Q: What surface of the target does the binder cover?

A: A mostly helical face of an ARIP4-like helicase from Caligidae, possibly a single domain of it, where charged side chains surround a nonpolar patch. The binder, a 74-residue minibinder, lays two helices across it. All structures here are models, and every effect on binding is computed from them rather than measured.

Q: The target sequence is: MALLKLNREKEAERDCTLAISLDPTYAKAYIRRAYARSGLKRYSDAITDYEKVLEIEPKNKMAKTEIEKLRLLDRSPSKKPLNPSPPLRKI

The starting binder is: SNEEENLEFNAEELKLINKLMDEGIDAIEEEAEAATKGLSPKTKKEVEAIIYSEGWDALEEGVYEVILARRRAQ

Computed backbone of the complex, before any changes:
Amino acid sequence: MALLKLNREKEAERDCTLAISLDPTYAKAYIRRAYARSGLKRYSDAITDYEKVLEIEPKNKMAKTEIEKLRLLDRSPSKKPLNPSPPLRKI
Amino acid sequence: SNEEENLEFNAEELKLINKLMDEGIDAIEEEAEAATKGLSPKTKKEVEAIIYSEGWDALEEGVYEVILARRRAQ
């Protein structure tokens, strides 16, 4: 289950990166990539993507809310990829 | 085991995933707006956070279930 989710997030990140290269103003692609990066525990990268969403859509409430959440996760040592039992990669 | 959720998706499947994810993001935002209409700013924020978190989990799971169901139908 968790390994399958990580593979989906890696695939989502690749797809969204391609979509962004084709249209750098595609806010939903940044939103989807940010979510994928957050699932991969790459919080700083996810925040950067949500900030791009706010550049494109300044009123986007989801991006504002998620940035606040991610900043807390990024600063917490227990929330960083400090081995939160990642069944995802062990095998 | 060759589980369908762990397989690479083809171009047609990726197109459908992207479409359903886009539509799902819009639906989550619409639900959050509708469910929080008339709430105080503080309560609205708290309810929105719940709706976003649960909505994302459900959206991702549901989209991949649709893709896997289509594979089984083929």

How are the trials compared?

A: Each alters the current lead, initially the starting binder, and is judged against it. Replaced residues are always the binder's, and the partners they touch are the target's.

Q: The first trial combines I28L and Y52G. Ile28, in the first helix, rests on Met62, and Tyr52, in the second, lies against Lys61, Met62 and Thr65. What is the effect on binding?

A: Binding is predicted to suffer, and no reliable pose emerges. Glycine removes a broad ring and tends to loosen helices, a plausible cause, though Leu28 may share the blame.

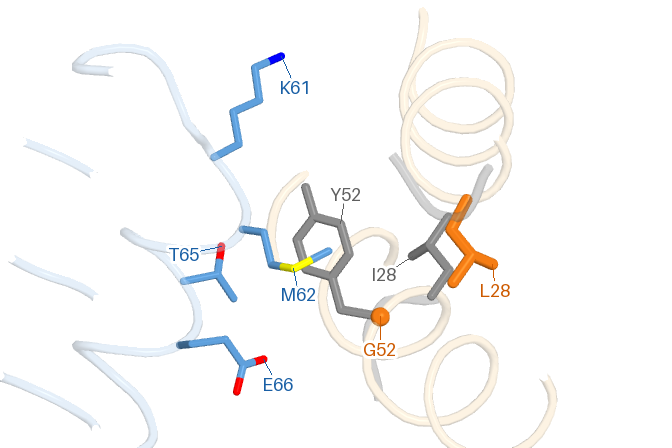
Y52G and I28L near Lys61, Met62 and Thr65, with old side chains gray, new ones orange and target residues blue. In every panel, a dashed line is a polar contact in that particular model; the text follows the consensus of the predictions, so the two can differ.

Q: Next come E8Q and E33R. Glu8, in a loop, grazes Glu11, while Glu33 forms a salt bridge with Lys61. Upgrade or downgrade?

A: A predicted downgrade, with the binder's placement uncertain. Arg33 would face a lysine with its own positive charge, which may explain it, but the replacements are not separated.

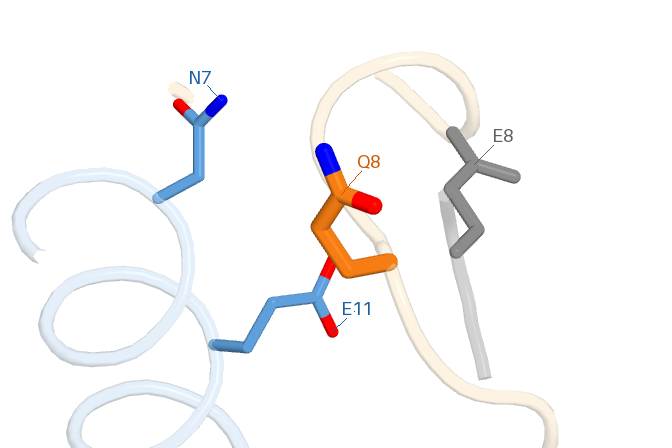
E8Q beside the target's Asn7 and Glu11.

Q: Glu60, in the second helix, pairs with Lys5 but also sits near the like-charged Glu9. Does E60R weaken binding?

A: Yes, according to the prediction, which finds no dependable pose. Arginine might suit Glu9, but it would repel Lys5, so the original pairing seems to matter more.

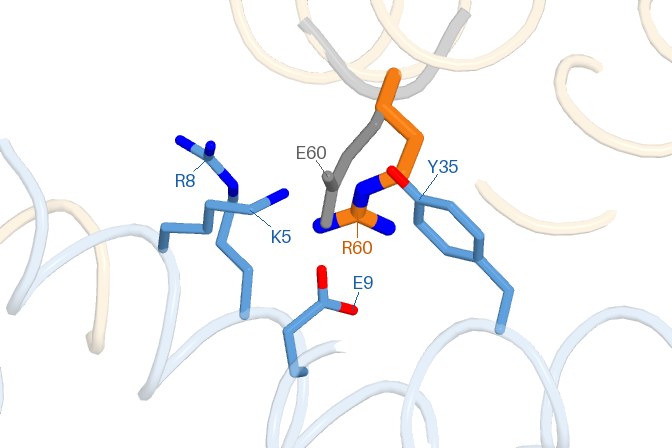
E60R among the target's Lys5, Arg8 and Glu9.

Q: Asn18, in the first helix, hydrogen-bonds to Arg32, and Glu33 reaches Lys61. After N18L and E33D, does the binder hold on more or less avidly?

A: Less avidly, the model suggests, and its position is unresolved. Leucine's side chain cannot hydrogen-bond, and aspartate keeps the charge but shortens the reach. Either could be responsible.

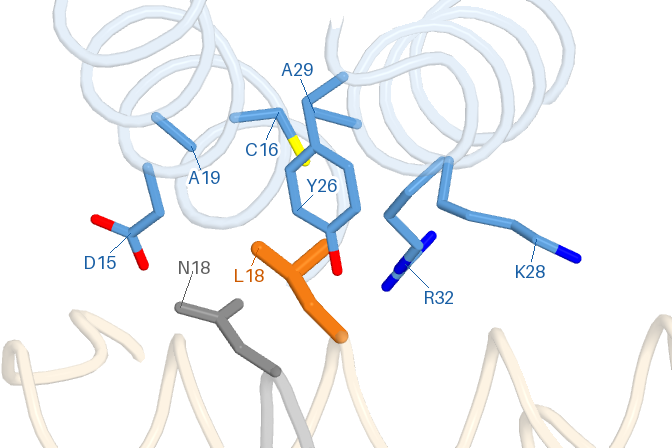
N18L near the target's Asp15, Tyr26 and Arg32.

Q: Characterise the effect of Y52F, which takes the hydroxyl off the ring lying against Lys61, Met62 and Thr65.

A: Predicted binding suffers, with no convincing pose. The ring alone is apparently not enough. The hydroxyl may suit these partly polar surroundings, although no specific hydrogen bond accounts for the loss.

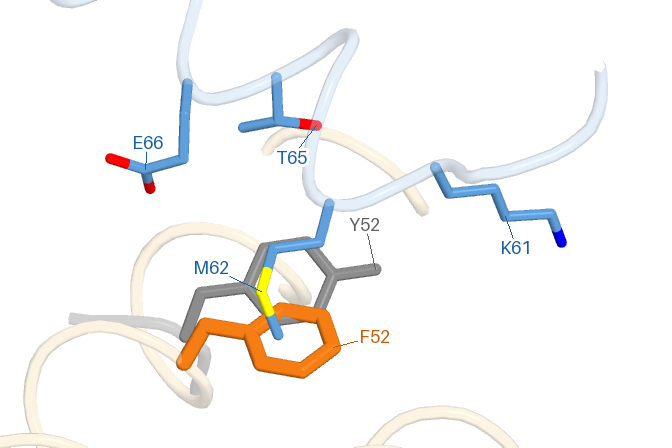
Y52F beside the target's Lys61, Met62, Thr65 and Glu66.

Q: E60L puts a nonpolar side chain where Glu60 meets Lys5 and Glu9. Is that an upgrade or a downgrade?

A: A downgrade in the model, which cannot place the binder with confidence. As with arginine, relieving the repulsion from Glu9 seems not to repay the lost salt bridge.

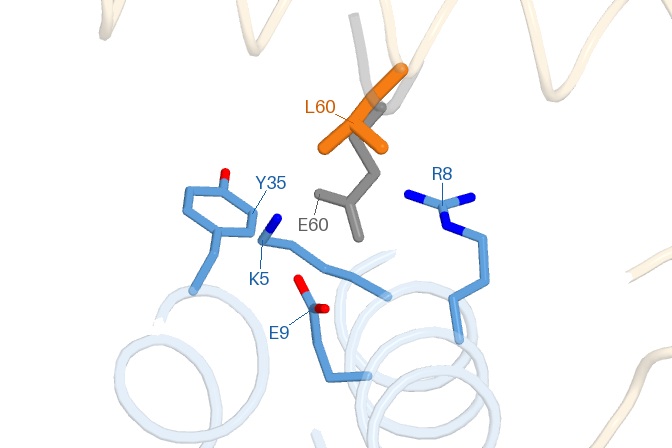
E60L near the target's Lys5, Arg8 and Glu9.

Q: Leu14, in the first helix, leans on Asp15, and Glu60 still pairs with Lys5. Do L14V and E60Y together weaken binding?

A: They are predicted to, and no trustworthy pose results. Losing the acid at 60 fits the earlier trials, but valine, shorter and less comfortable in a helix, could contribute.

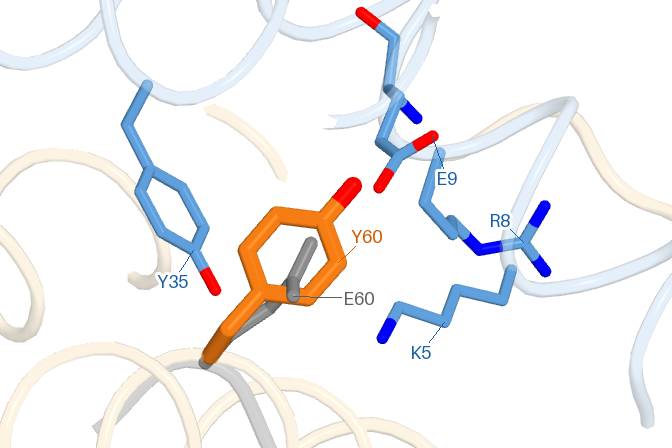
E60Y with the target's Lys5, Arg8, Glu9 and Tyr35.

Q: Glu29, in the first helix, only brushes Asn60 and Met62, while Asp57, in the second, hydrogen-bonds to Tyr35. After E29M and D57S, is binding more or less avid?

A: More avid, by prediction, so this becomes the current lead. Met29 settles against Met62, Ser57 hardly reaches Tyr35, and the binder's Leu14 leaves Asp15. Nonpolar packing between the methionines is a plausible source of the gain, though the pair leaves that unproven.

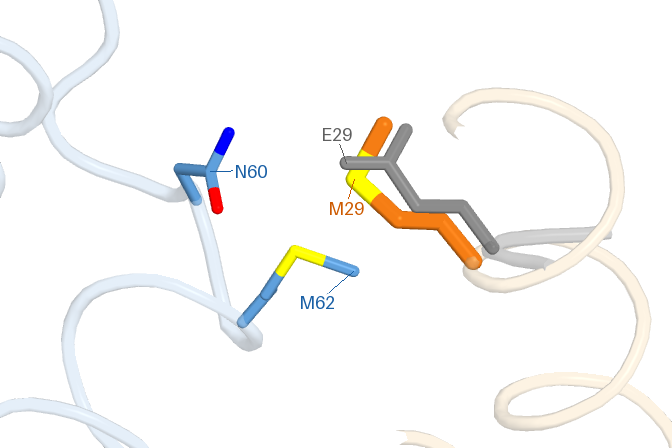
E29M beside the target's Asn60 and Met62.

Q: Asp22, in the first helix, hydrogen-bonds to Tyr26 and presses against both it and Lys28. What does D22M do to binding?

A: Predicted binding suffers badly, and no firm pose is found. A short acid probably suits this spot, accepting a hydrogen bond beside a positive lysine in a way methionine cannot match.

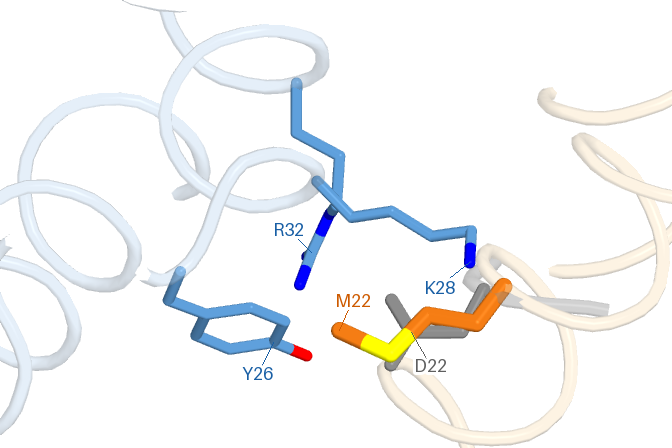
D22M near the target's Tyr26, Lys28 and Arg32.

Q: Trp56, in the second helix, covers Ile31, Arg32, Tyr35 and Met62, and Glu60 pairs with Lys5. Is the variant with W56L and E60W an upgrade or a downgrade?

A: A computed downgrade, without a credible pose. It again removes the acid at 60, so it says little about leucine at 56.

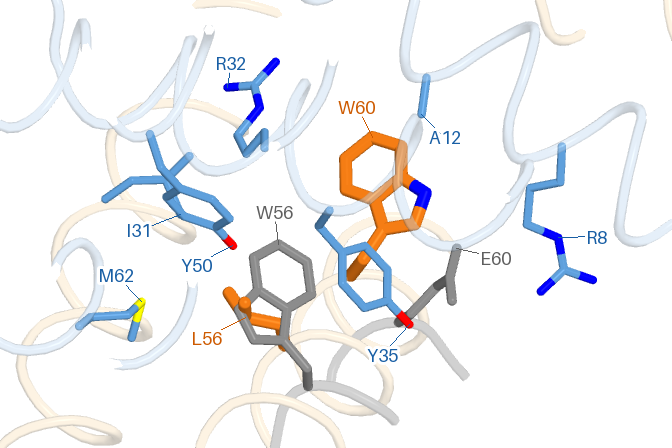
W56L and E60W with the target's Arg8, Ile31, Arg32, Tyr35 and Met62.

Q: Now W56L comes with S57D. Trp56 spans that same patch, and Ser57 just grazes Tyr35. Does this weaken binding?

A: No, it is predicted to strengthen it greatly, and this becomes the current lead, with Met29 retained. Leu56 nestles against Tyr35 and Met62, and the restored Asp57 hydrogen-bonds to Tyr35. Elsewhere, the binder's Leu14 returns to Asp15, its Glu48 pairs with Lys61, and its Ser53 hydrogen-bonds to Lys69. A smaller residue at 56 may let the helix seat better, though Asp57 could also help.

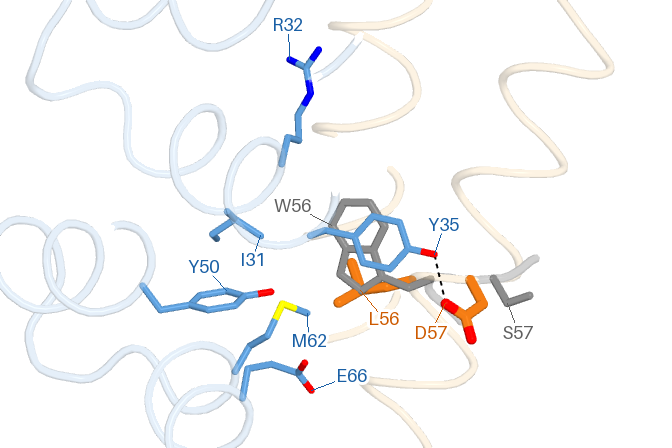
W56L and S57D near the target's Ile31, Arg32, Tyr35 and Met62.

Q: Phe9, in a loop, lightly touches Glu11 and Asp15, while Val66, in the second helix, has no lasting partner. After F9R and V66E, is binding more or less avid?

A: Less avid, the prediction says. Neither new residue finds a stable contact, despite the acids available to arginine. The binder's Leu7 also leaves Asn7, and its Glu48 loses Lys61. The effect may be indirect, and could come from either replacement.

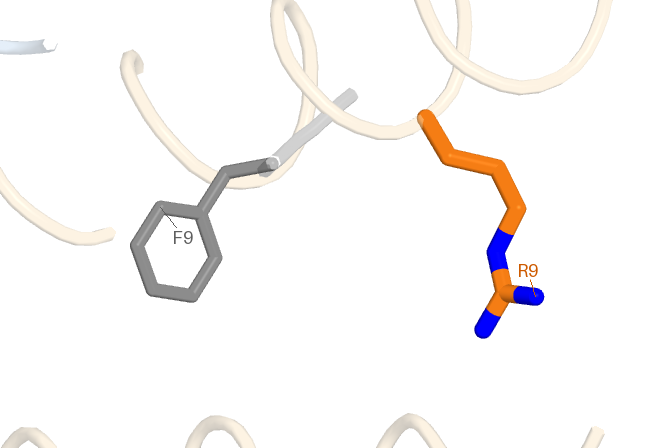
F9R, with no target residue near enough to be drawn.

Q: Lys45, in the second helix, forms a salt bridge with Glu68. Characterise the effect of K45R.

A: Binding is expected to suffer. Arg45 only skims Thr65 and Glu68, and the binder's Leu56 slips off Met62. The charge is unchanged, so arginine's broader tip probably fits this pairing less well.

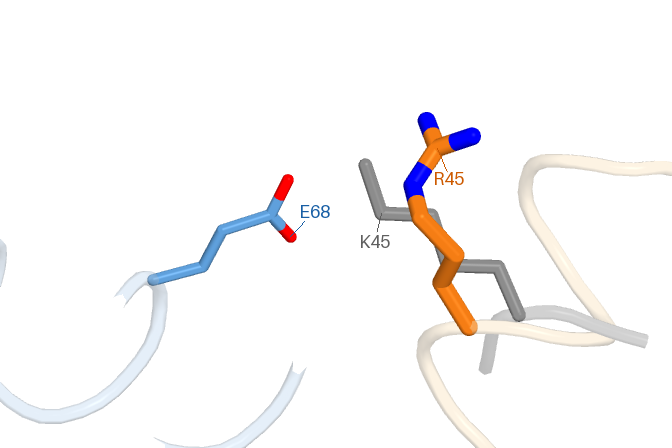
K45R beside the target's Glu68.

Q: F9R now comes with A49S. Phe9 brushes Glu11 and Asp15, and Ala49, in the second helix, brushes Thr65. Upgrade or downgrade?

A: A large predicted downgrade, with no reliable pose. Such faint contacts do not explain it. Serine favors helices less than alanine does, but Arg9 appears in both losing pairs and is also suspect.

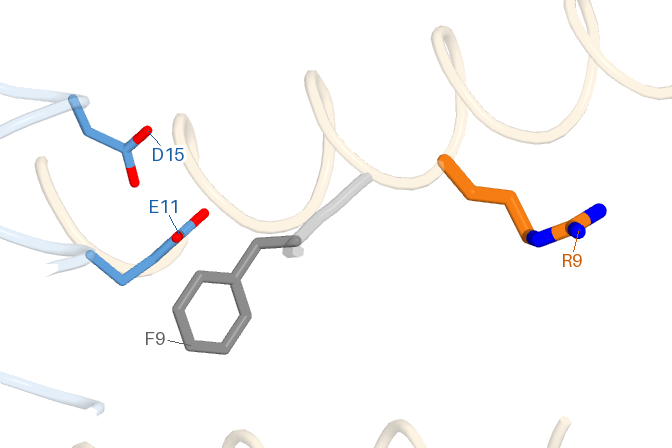
F9R near the target's Glu11 and Asp15.

Q: Leu56 sits against Tyr35 and Met62. Does L56W weaken binding?

A: Yes, greatly, in the prediction. Trp56 reaches Ile31, Arg32 and Tyr35, and the binder's Glu48 gains a hydrogen bond to Thr65. However, its Glu48 and Tyr52 both lose Lys61, and its Ser53 loses Lys69. Since Asp57 stays, this isolates leucine's advantage over tryptophan, whose bulk may keep the helix from seating well.

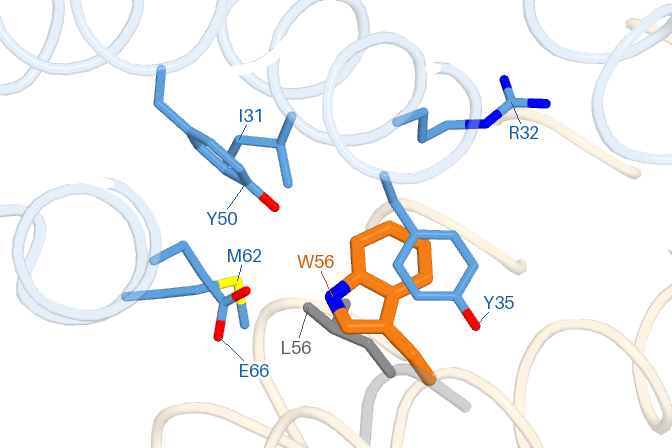
L56W among the target's Ile31, Arg32, Tyr35 and Met62.

Q: After L56D, which puts an acid in place of the leucine touching Tyr35 and Met62, is binding more or less avid?

A: Far less avid, the model indicates, and the pose is undetermined. Burying a charge against a nonpolar patch is probably costly, so being smaller than tryptophan is not sufficient.

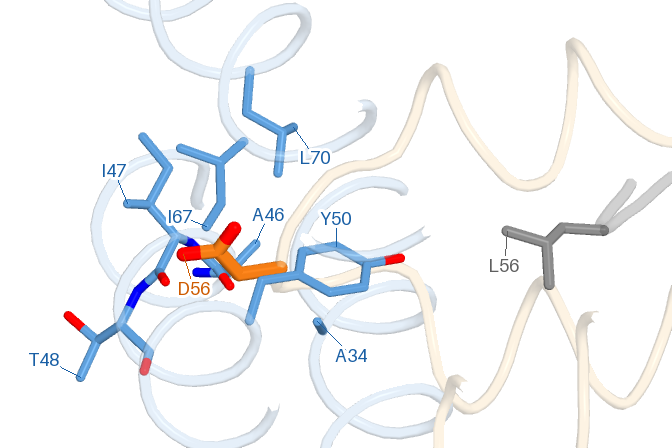
L56D with the target's Ala34, Tyr50, Ile67 and Leu70.

Q: Asp22 hydrogen-bonds to Tyr26 and lies against Lys28. What is the effect of D22P?

A: Predicted binding suffers severely, with no secure placement. Like methionine, proline gives up the acid and its hydrogen bond, and it may also distort the first helix.

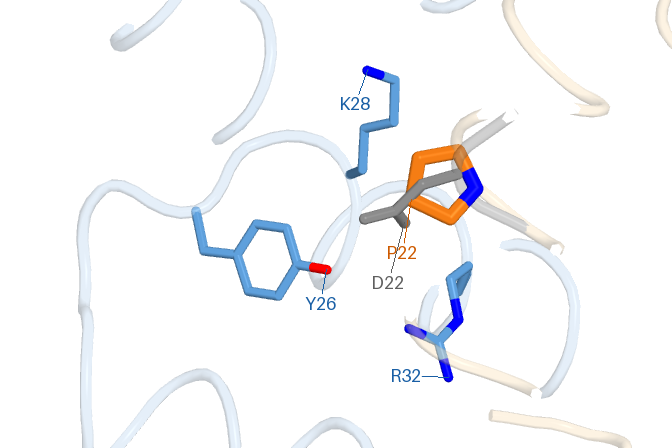
D22P beside the target's Tyr26, Lys28 and Arg32.

Q: The binder's Leu7, in a loop, rests on the target's Asn7, and Asn18 hydrogen-bonds to Arg32. Are L7R and N18Q an upgrade or a downgrade?

A: A steep downgrade by prediction, with no convincing pose. Arg7 would bring positive charge near the target's Lys5 and Arg8, and the longer Gln18 might misplace the amide. Their shares are unknown.

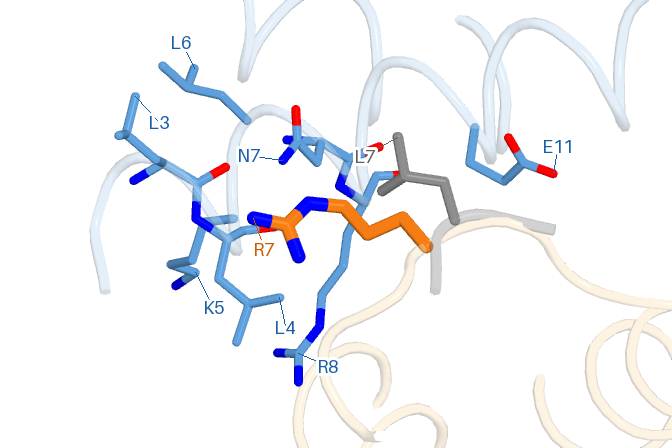
L7R near the target's Lys5, Asn7, Arg8 and Glu11.

Q: Does L56M, replacing the leucine against Tyr35 and Met62, weaken binding?

A: No, it is predicted to strengthen it, making this the current lead. Met56 lies against Tyr35, and the binder's Asp57 gains a salt bridge with Lys5. Meanwhile position 56 and the binder's Ile28 lose Met62, and its Glu48 and Tyr52 lose Lys61. The contacts alone do not explain the gain, but a flexible, medium-sized nonpolar chain may let the helix settle more favorably.

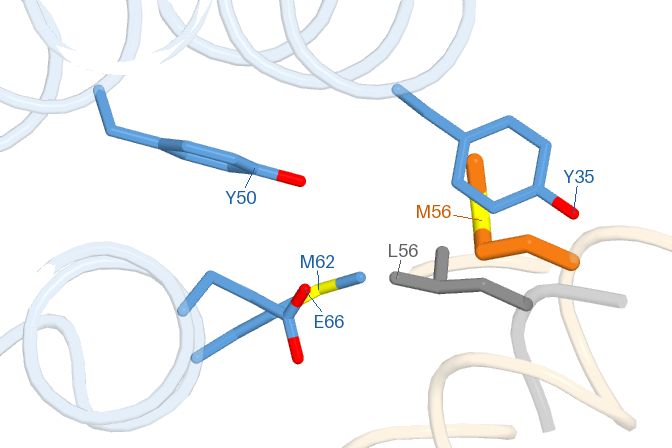
L56M near the target's Tyr35, Tyr50, Met62 and Glu66.

Q: Which design is best overall?

A: That last one, which differs from the start only by E29M and W56M. Its interface is modelled with confidence, and its predicted binding is far better. Its sequence is: SNEEENLEFNAEELKLINKLMDEGIDAIMEEAEAATKGLSPKTKKEVEAIIYSEGMDALEEGVYEVILARRRAQ

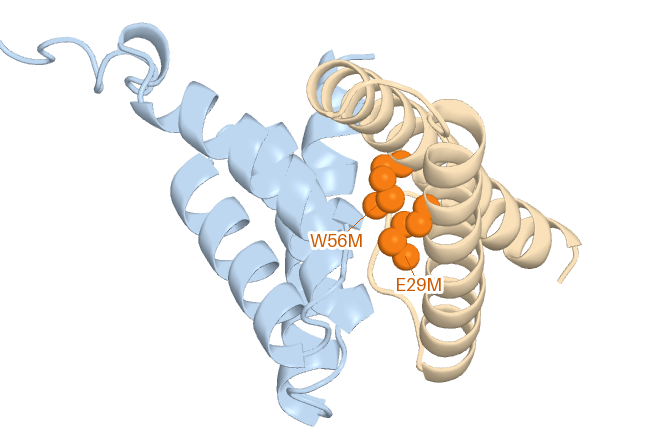
The final complex, with the target pale blue, the binder pale orange and side chains that differ from the start as orange spheres.

Q: What does this target want from a binder?

A: The predictions favor moderate nonpolar side chains at the center: methionine, or next best leucine, at 56 against Tyr35, and probably methionine at 29 against Met62. Tyrosine is preferred at 52, over Met62, Thr65 and Glu66. The binder's Met21 and Ile25, never varied, cover Arg32, with Ile25 also reaching Lys28 and Ile31.

Around that center they favor well-fitted polar partners: Asp22 for Tyr26, Lys45 for Glu68, and, less directly tested, Asn18 for Arg32, Asp26 for Lys28, Glu33 for Lys61, and Asp57 for Tyr35 and Lys5. Glu60 outperforms every alternative tried, although in the final model it no longer pairs with Lys5 and remains near Glu9.

They disfavor tryptophan or aspartate at 56, losing the acid at 22 or 60, and, more tentatively, arginine at 7 or 9. Even conservative replacements such as Y52F and K45R lower predicted binding.